The target is a bacterial protein of the sigma 54 modulation protein / S30EA ribosomal protein family.

Target sequence: MNIIIKSVDFKAGKNLEAFIKEKVKKLFDQCDNIIRANVILRKGASKKHENRLCEIRLVVPGYDHYVKKSSIGYRRAVSQSVDVLQEILRRNKSRSLAERVASA

The binder is a nanobody (VHH) of 125 residues.

Starting sequence: DVQLVESGGGLVQPGGSLRLSCAASGRTFSTLTMGWFRQAPGKAREFVVAIIWDGSTLDAVSLEGRFTISRDNAKNTVYLQINSLRPEDTAVYYCASYDDPDGVRSERESWYDYWGQGTLVTVSS

The two are predicted to dock like this:
């Protein structure tokens, strides 16, 4: 399980990093061909309350999944990003199942 | 919105000590990261120290640990203890803060959304 966390212009504490790793681990548990998750945290320039930016890139063989979310805090932005990525992975599985059923 | 009010500045002798206070009002203090900056005459404002809600700190390495921050959540106040004062510590000291639900620490002025008016510390022989 390869999770890379980058915090731009600030220091993330151990508790925040552990939270991110725990949330992102859910993606690896759901999909066994993920090569790497790149998590980038930064502060946006324009809006002071919802300017905690999270970008997550899931690297899989042949393609990437990418999500960008902003919120009042990084924990919330990460959770929202993981929720979207979990939905994407779920839809891929559901589409595969539906194709199998339709061909029966 | 957050209002920050510094106090405790004044004239001190070299080698002395001084304790600055910063009272916060307006927003829940428990989610603020609180920090101190200073600006010496003719110089850019520089980071001194910050403390997050769990008591964790980030100190400017160049200040040799002579600056100690603490917080009193019951009084919505942070304190800056300055020991072994030197003439080069003469500056206007600013309290600053930002909303910090995640407990992160930054030395960058651009992170700090709320600023006090500053309190002057003069160190003279």
């Amino acid at each position: 399980m390869n999770i890379i966390i980058k915090s731009v212009d600030f220091k993330a504490g151990k508790n925040l990093e552990a939270f991110i790793k725990e949330k992102v681990k859910k993606l690896f548990d759901q999909c066994d061909n993920i090569i790497r998750a790149n998590v980038i945290l930064r502060k946006g320039a324009s809006k002071k309350h919802e300017n905690r930016l999270c970008e997550i890139r899931l690297v899989v063989p042949g393609y990437d999944h990418y999500v960008k979310k902003s919120s009042i805090g990084y924990r919330r932005a990460v959770s929202q990003s993981v929720d979207v990525l979990q939905e994407i992975l779920r839809r891929n599985k559901s589409r595969s199942l539906a194709e199998r059923v339709a061909s029966a | 919105d957050v209002q920050l009010v510094e106090s405790g500045g004044g004239l001190v002798q070299p080698g002395g000590s001084l304790r600055l206070s910063c009272a916060a009002s307006g927003r829940t203090f428990s989610t603020l990261t609180m920090g101190w900056f200073r600006q010496a005459p003719g110089k850019a404002r520089e980071f001194v120290v910050a403390i997050i809600w769990d008591g964790s700190t980030l100190d400017a390495v160049s200040l040799e640990g002579r600056f100690t921050i603490s917080r009193d959540n019951a009084k919505n106040t942070v304190y800056l203890q300055i020991n072994s004062l030197r003439p080069e510590d003469t500056a206007v000291y600013y309290c600053a803060s930002y909303d910090d639900p995640d407990g992160v620490r930054s030395e960058r002025e651009s992170w700090y959304d709320y600023w006090g008016q500053g309190t002057l510390v003069t160190v003279s022989s």

The site on the target combines a loop running from D9 to G13, the helix that follows it, the strand residues K43 and R52, and a helical segment where G73 leads into Y74 and R75. Numbering is sequential along each chain and follows no antibody scheme.

All structures and changes in binding described here are computed predictions, not measurements. Each design is made by editing the best nanobody so far, called the parent, and is compared with it.

## Design 1: Y98N+S106G

With Y98N+S106G, predicted binding goes down sharply. In the parent's CDR3, S106 hydrogen-bonds to the backbone of target D9 and rests against F10, whereas glycine only grazes them. Binder position 98 is marginal to the interface as either residue. The nanobody shifts and loses contacts with target L16, K43 and R52, but the two edits' shares in the damage cannot be separated.

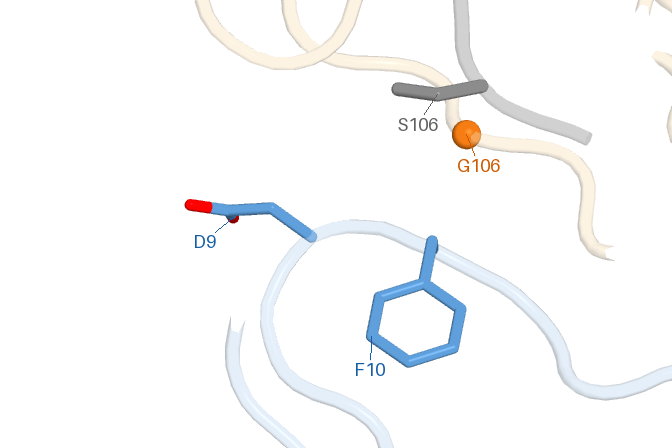
S106G is shown near target D9 and F10, with the old side chain gray, the new one orange and target residues blue. Each close-up shows one of several predicted models, with close polar atoms joined by dashes; only those that persist from model to model count as bonds in the text.

## Design 2: L32Y+R108K

The predicted interaction between the target and the L32Y+R108K variant is essentially unaffected. Binder position 32, in CDR1, has no lasting contact before or after. In CDR3, lysine still lies against target D9 but lacks the arginine's salt bridge, which suggests that this charge pair contributes little. Neither edit is kept.

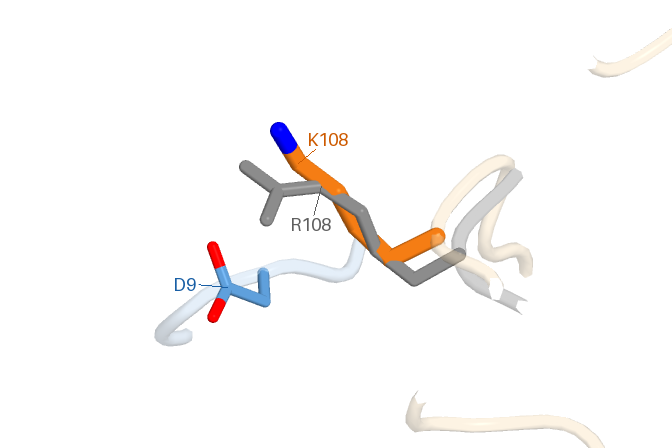
R108K is shown beside target D9.

## Design 3: Y112L

The Y112L variant is predicted to bind far worse. Binder Y112 only brushes target K43, yet with leucine the nanobody cannot be placed reliably. So slight a contact does not explain the loss; the ring may instead support the shape of CDR3.

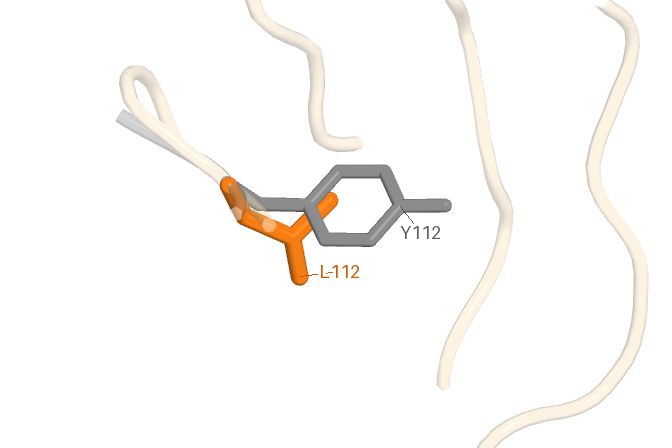
Y112L is laid onto the parent's pose, with no target residue close enough to draw.

## Design 4: T57V

For T57V, the prediction is no real difference. Replacing a hydroxyl with a methyl group leaves this CDR2 position without a stable target contact, although neighboring binder L58 loses its packing against target K11. The starting sequence remains the parent.

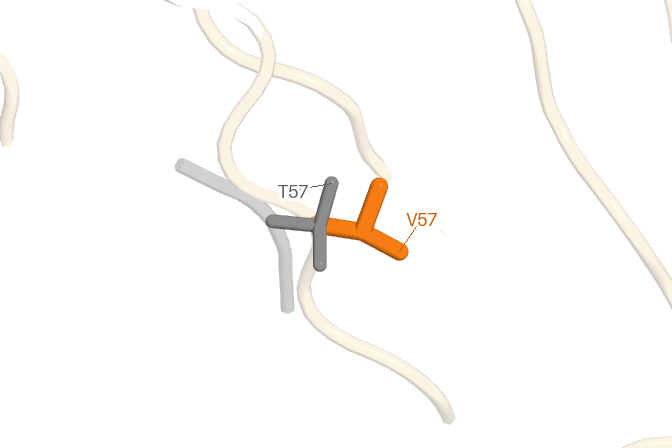
T57V is shown with no target residue within drawing range.

## Design 5: S106M

When S106M is modeled, the complex is strongly destabilized. Methionine cannot reproduce the serine's hydrogen bond to the backbone of target D9, and no dependable binding orientation emerges. Together with the earlier glycine variant, this suggests that a small polar side chain suits the position in this parent.

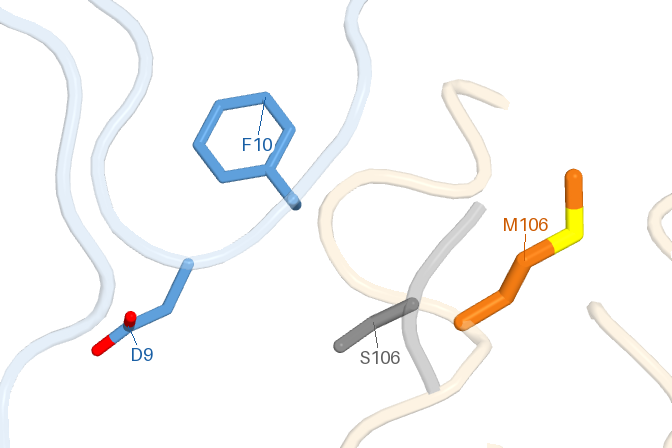
S106M is overlaid on the parent's pose near target D9 and F10.

## Design 6: T57V+R105L

With T57V+R105L, predicted binding improves. In CDR3, L105 keeps the arginine's backbone-to-backbone hydrogen bond with target K11 and adds packing against that residue. Leucine plausibly suits the lysine's hydrocarbon stem while removing a nearby like charge. The backbone of binder V57 now bonds to K11 as well.

The nanobody shifts, so that its D54 gains hydrogen bonds and packing with target K14. In exchange, binder D99 loses its bond to target R52, and binder D102 loses its packing with target L16 and its salt bridge with R75. Since T57V alone is neutral, the gain probably needs R105L, by itself or with the valine. Both edits pass into the new parent.

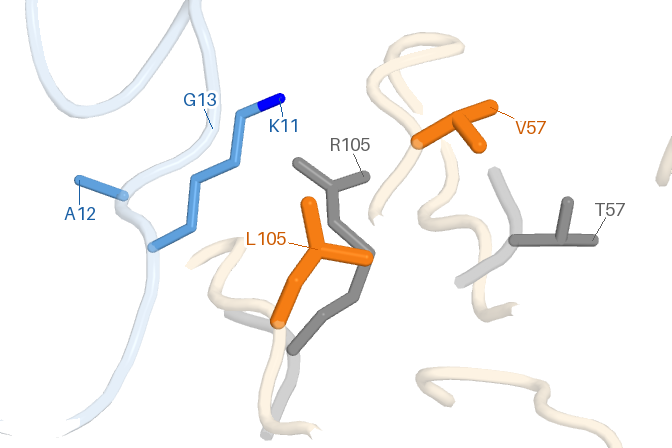
T57V+R105L is shown with target K11, A12 and G13.

## Design 7: D102L

Predicted binding falls steeply with D102L. The parent's D102, in CDR3, sits against target G73 and Y74 and hydrogen-bonds to the backbone of Y74 and R75. A carboxylate is well suited to the exposed amide groups at the start of a helix. Leucine cannot accept those bonds, a likely reason that the variant finds no well-defined pose.

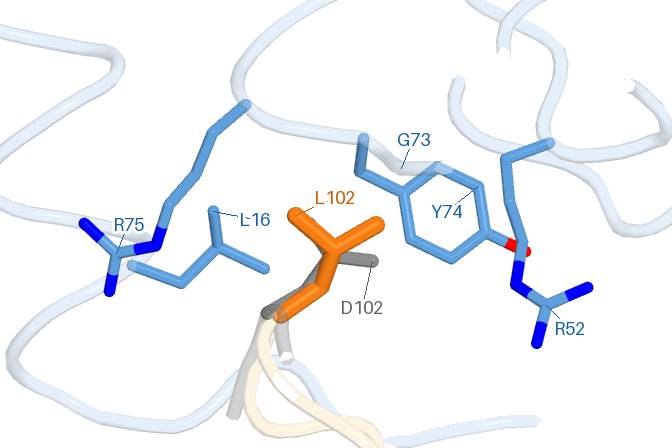
D102L is laid onto the parent's pose among target L16, R52, G73, Y74 and R75.

## Design 8: I52F

The modeled interaction between the target and the I52F variant suffers greatly. Binder I52, in CDR2, lightly touches target G13. Phenylalanine makes no lasting contact, and binder D54 loses its bond to the backbone of target K14. The ring may be disturbing the arrangement of CDR2.

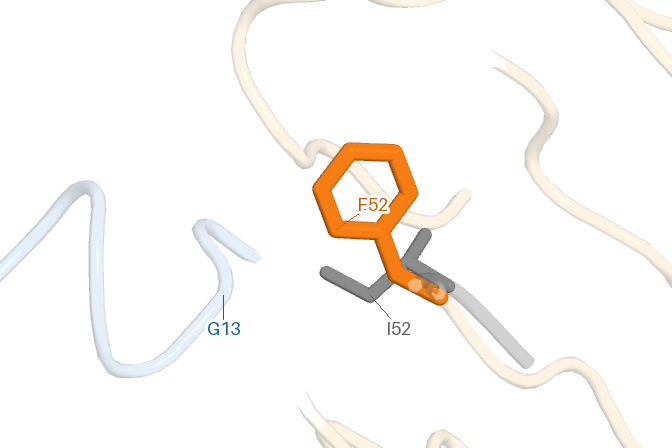
I52F is shown near target G13.

## Design 9: D54Q

For the D54Q variant, the interface is predicted to bind worse. Binder D54 nestles against target K14 and N15 and bonds to their backbone, apparently capping this helix too. The longer, neutral glutamine loses these contacts, and bonds from binder S56, V57 and G103 disappear with them. Contacts regained with target D9, F10 and R75 do not make up the difference.

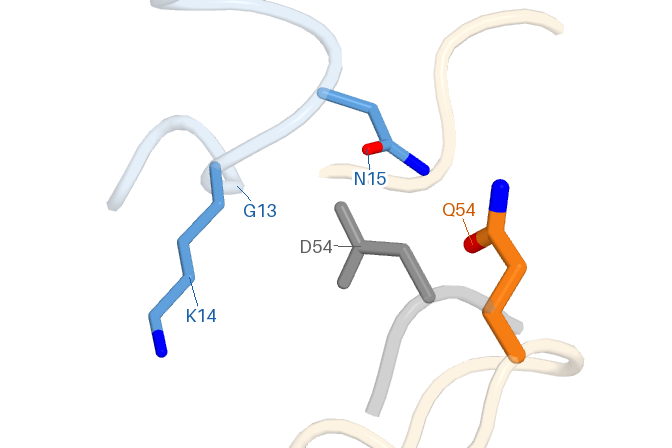
D54Q is shown with target G13, K14 and N15.

## Design 10: V104M

For V104M, the computed verdict is worse binding. Both side chains at this CDR3 position pack against target F10 and Y74, so the contact partners do not explain the result. Compact, branched valine may fit the two rings better than flexible methionine.

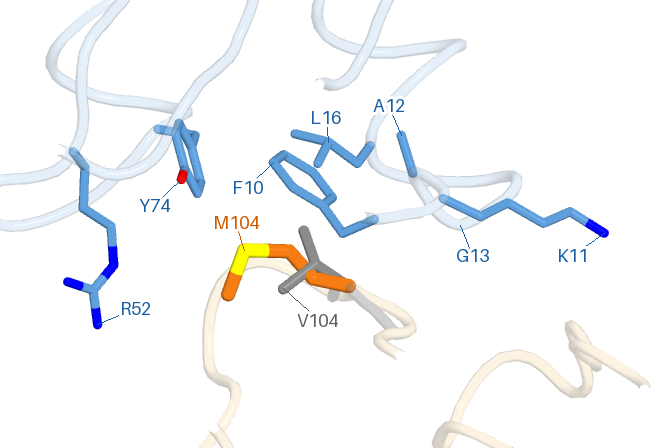
V104M is shown among target residues including F10, L16 and Y74.

## Design 11: D54N+D102Y

Modeling D54N+D102Y gives a greatly destabilized complex. The edits remove both carboxylates that bond to the target's helical backbone, at K14 and N15 and at Y74 and R75, and the nanobody has no settled placement. Each position is sensitive when edited alone, so either edit or both may be responsible.

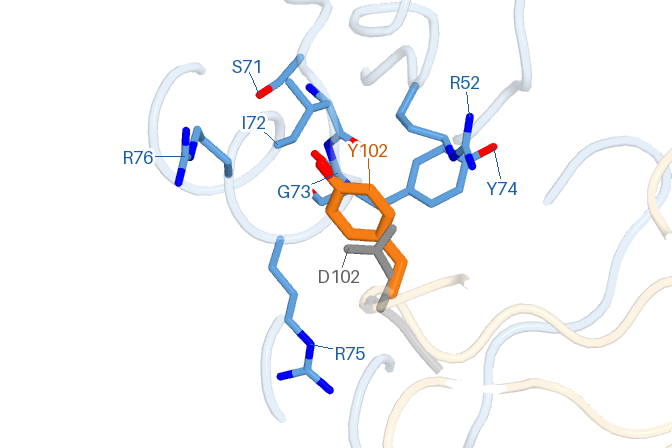
D102Y is overlaid on the parent's pose near target R52 and the stretch from S71 to R76.

## Design 12: L58Y

With L58Y, predicted binding weakens markedly. The parent's L58, in CDR2, leans on target K11, but tyrosine holds no steady contact, and binder D54 lets go of target K14. CDR3 picks up contacts with target L16, R52 and Y74, as in the starting design. The larger side chain seems to undo the closer approach of CDR2.

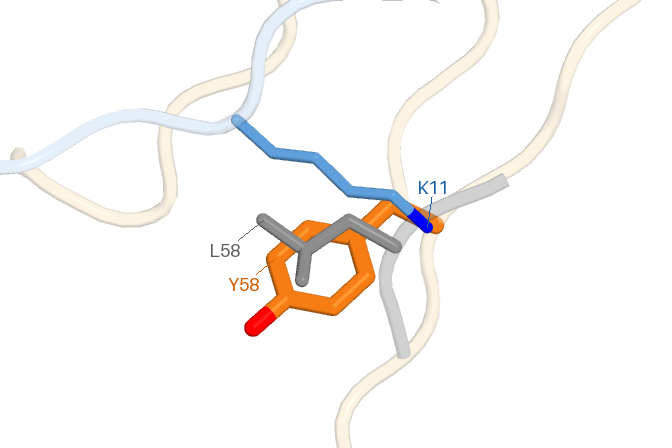
L58Y is shown beside target K11.

## Design 13: W53N+D102I

Binding is expected to drop a long way with W53N+D102I, and no reliable pose is found. Binder W53 only skims target N15, whereas isoleucine at binder position 102 cannot make the aspartate's side-chain bonds to target Y74 and R75. The D102L result makes that the likelier cause, although neither edit is isolated here.

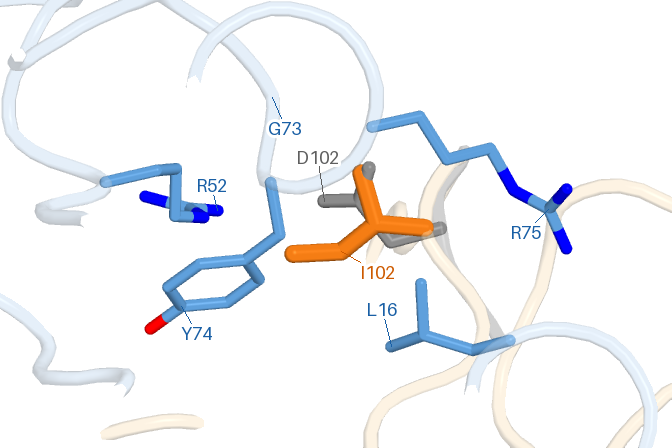
D102I is laid onto the parent's pose among target L16, R52, G73, Y74 and R75.

## Design 14: I52L

The predicted interaction with the target suffers badly in the I52L variant. Leucine grazes target G13 just as isoleucine does, yet binder D54 loses its hydrogen bonds and packing with target K14. Since both an isomer and a larger ring disturb D54, the precise shape of isoleucine probably helps position CDR2.

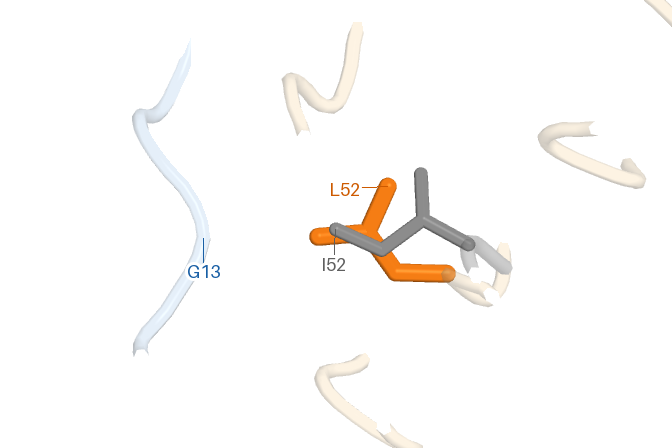
I52L is shown near target G13.

## Design 15: S110D

For the S110D variant, the interface is predicted to bind better. Neither residue at this CDR3 position contacts the target consistently, and binder R108 loses its packing and salt bridge with target D9, so direct contacts do not account for the gain. The added negative charge may complement a site rich in lysine and arginine. S110D joins the parent.

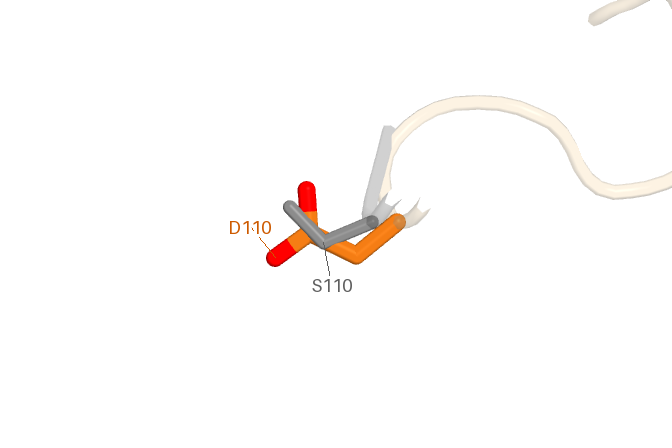
S110D is shown with no target residue near enough to draw.

## Design 16: D102Q+R108H

For D102Q+R108H, the prediction is far worse binding, with no trustworthy pose. Binder R108 hardly reaches target D9 in this parent, so suspicion falls on D102Q, though the pair cannot prove it. Glutamine can form hydrogen bonds, but it lacks the charge and short reach that appear to suit the backbone of target Y74 and R75.

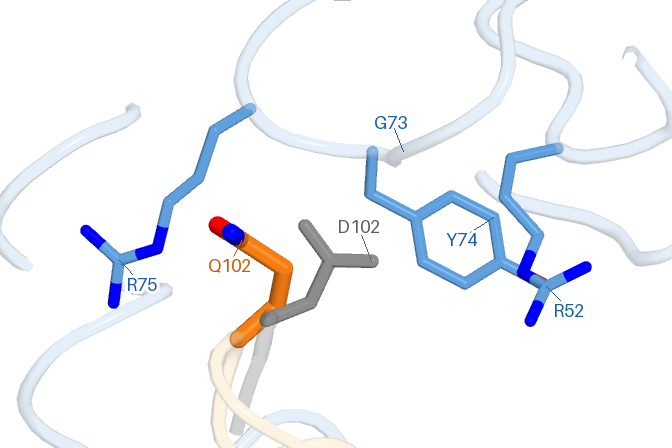
D102Q is overlaid on the parent's pose near target R52, G73, Y74 and R75.

## Design 17: W53D

When W53D is modeled, the complex is stabilized. The CDR2 tryptophan makes only glancing contact with target N15, and aspartate has no steady partner, so no new contact explains the improvement. Longer-range attraction to the basic site is again a possibility, as is the removal of unproductive bulk. W53D is carried forward.

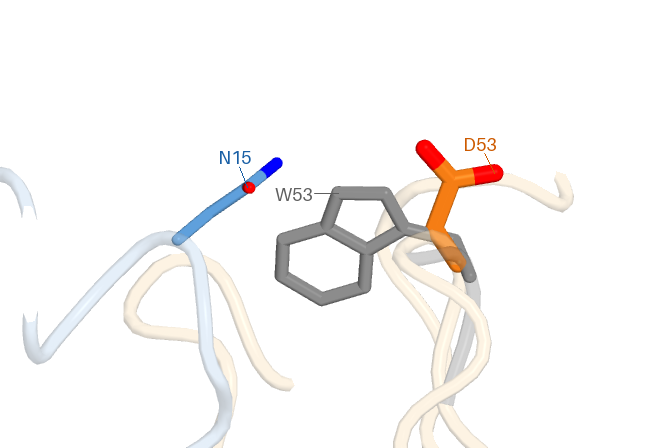
W53D is shown near target N15.

## Design 18: I52S+V104W

With I52S+V104W, computed binding weakens severely, and the nanobody's position becomes uncertain. Serine removes the branched side chain that seems to organize CDR2, while tryptophan puts a large ring where valine meets target F10 and Y74. Earlier single edits at both positions make either a plausible cause.

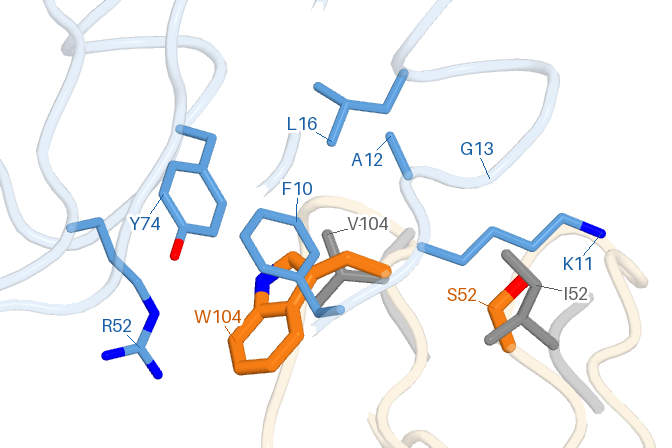
I52S+V104W is laid onto the parent's pose among target residues including F10, G13 and Y74.

## Design 19: W111D

Predicted binding stays about level with W111D. In CDR3, the tryptophan packs against target F10 and K43, whereas aspartate forms a salt bridge with K43. The charge pair may roughly repay the lost packing. The parent keeps W111.

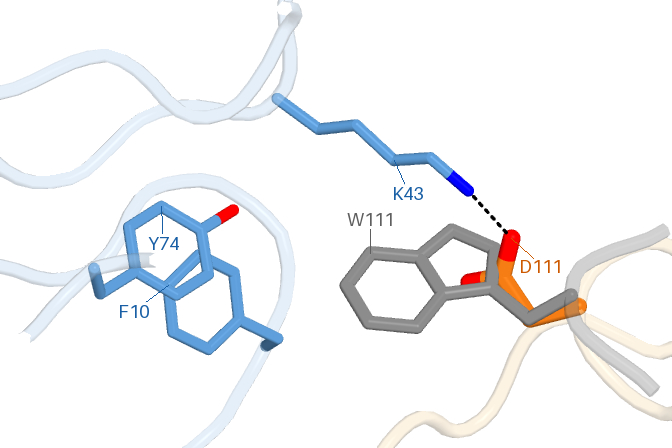
W111D is shown with target F10, K43 and Y74.

## The final design and the target's preferences

The best overall is design 17, which carries W53D+T57V+R105L+S110D. It is predicted to bind far better than the starting nanobody, and its interface is modeled with confidence.

Final sequence: DVQLVESGGGLVQPGGSLRLSCAASGRTFSTLTMGWFRQAPGKAREFVVAIIDDGSVLDAVSLEGRFTISRDNAKNTVYLQINSLRPEDTAVYYCASYDDPDGVLSEREDWYDYWGQGTLVTVSS

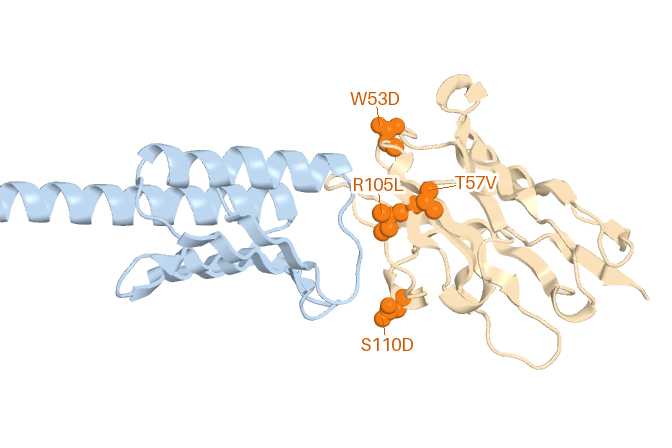
The final complex is shown with the target pale blue, the binder pale orange and the side chains that differ from the start as orange spheres.

The predictions favor a binder with two aspartates bonded to the target's helical backbone: D54 at target K14 and N15, and D102 at target Y74 and R75. Binder S56 adds a bond to target K14, and the backbones of binder V57, G103 and L105 hold the target loop at K11 and G13. Around these bonds, modest aliphatic side chains are favored, with binder L58 and L105 against target K11 and binder V104 against target F10 and Y74.

At the margins, the predictions favor aspartate at binder positions 53 and 110, perhaps for its charge. Binder position 111 can meet target K43 with either tryptophan or aspartate, and the salt bridge from binder R108 appears dispensable.

The edits to avoid in the binder are replacing D54 or D102, enlarging L58 or V104 and, at least in the starting pose, replacing S106. Binder I52 and Y112 are also best retained: they scarcely touch the target, yet every substitution tried at either position brings a large predicted loss.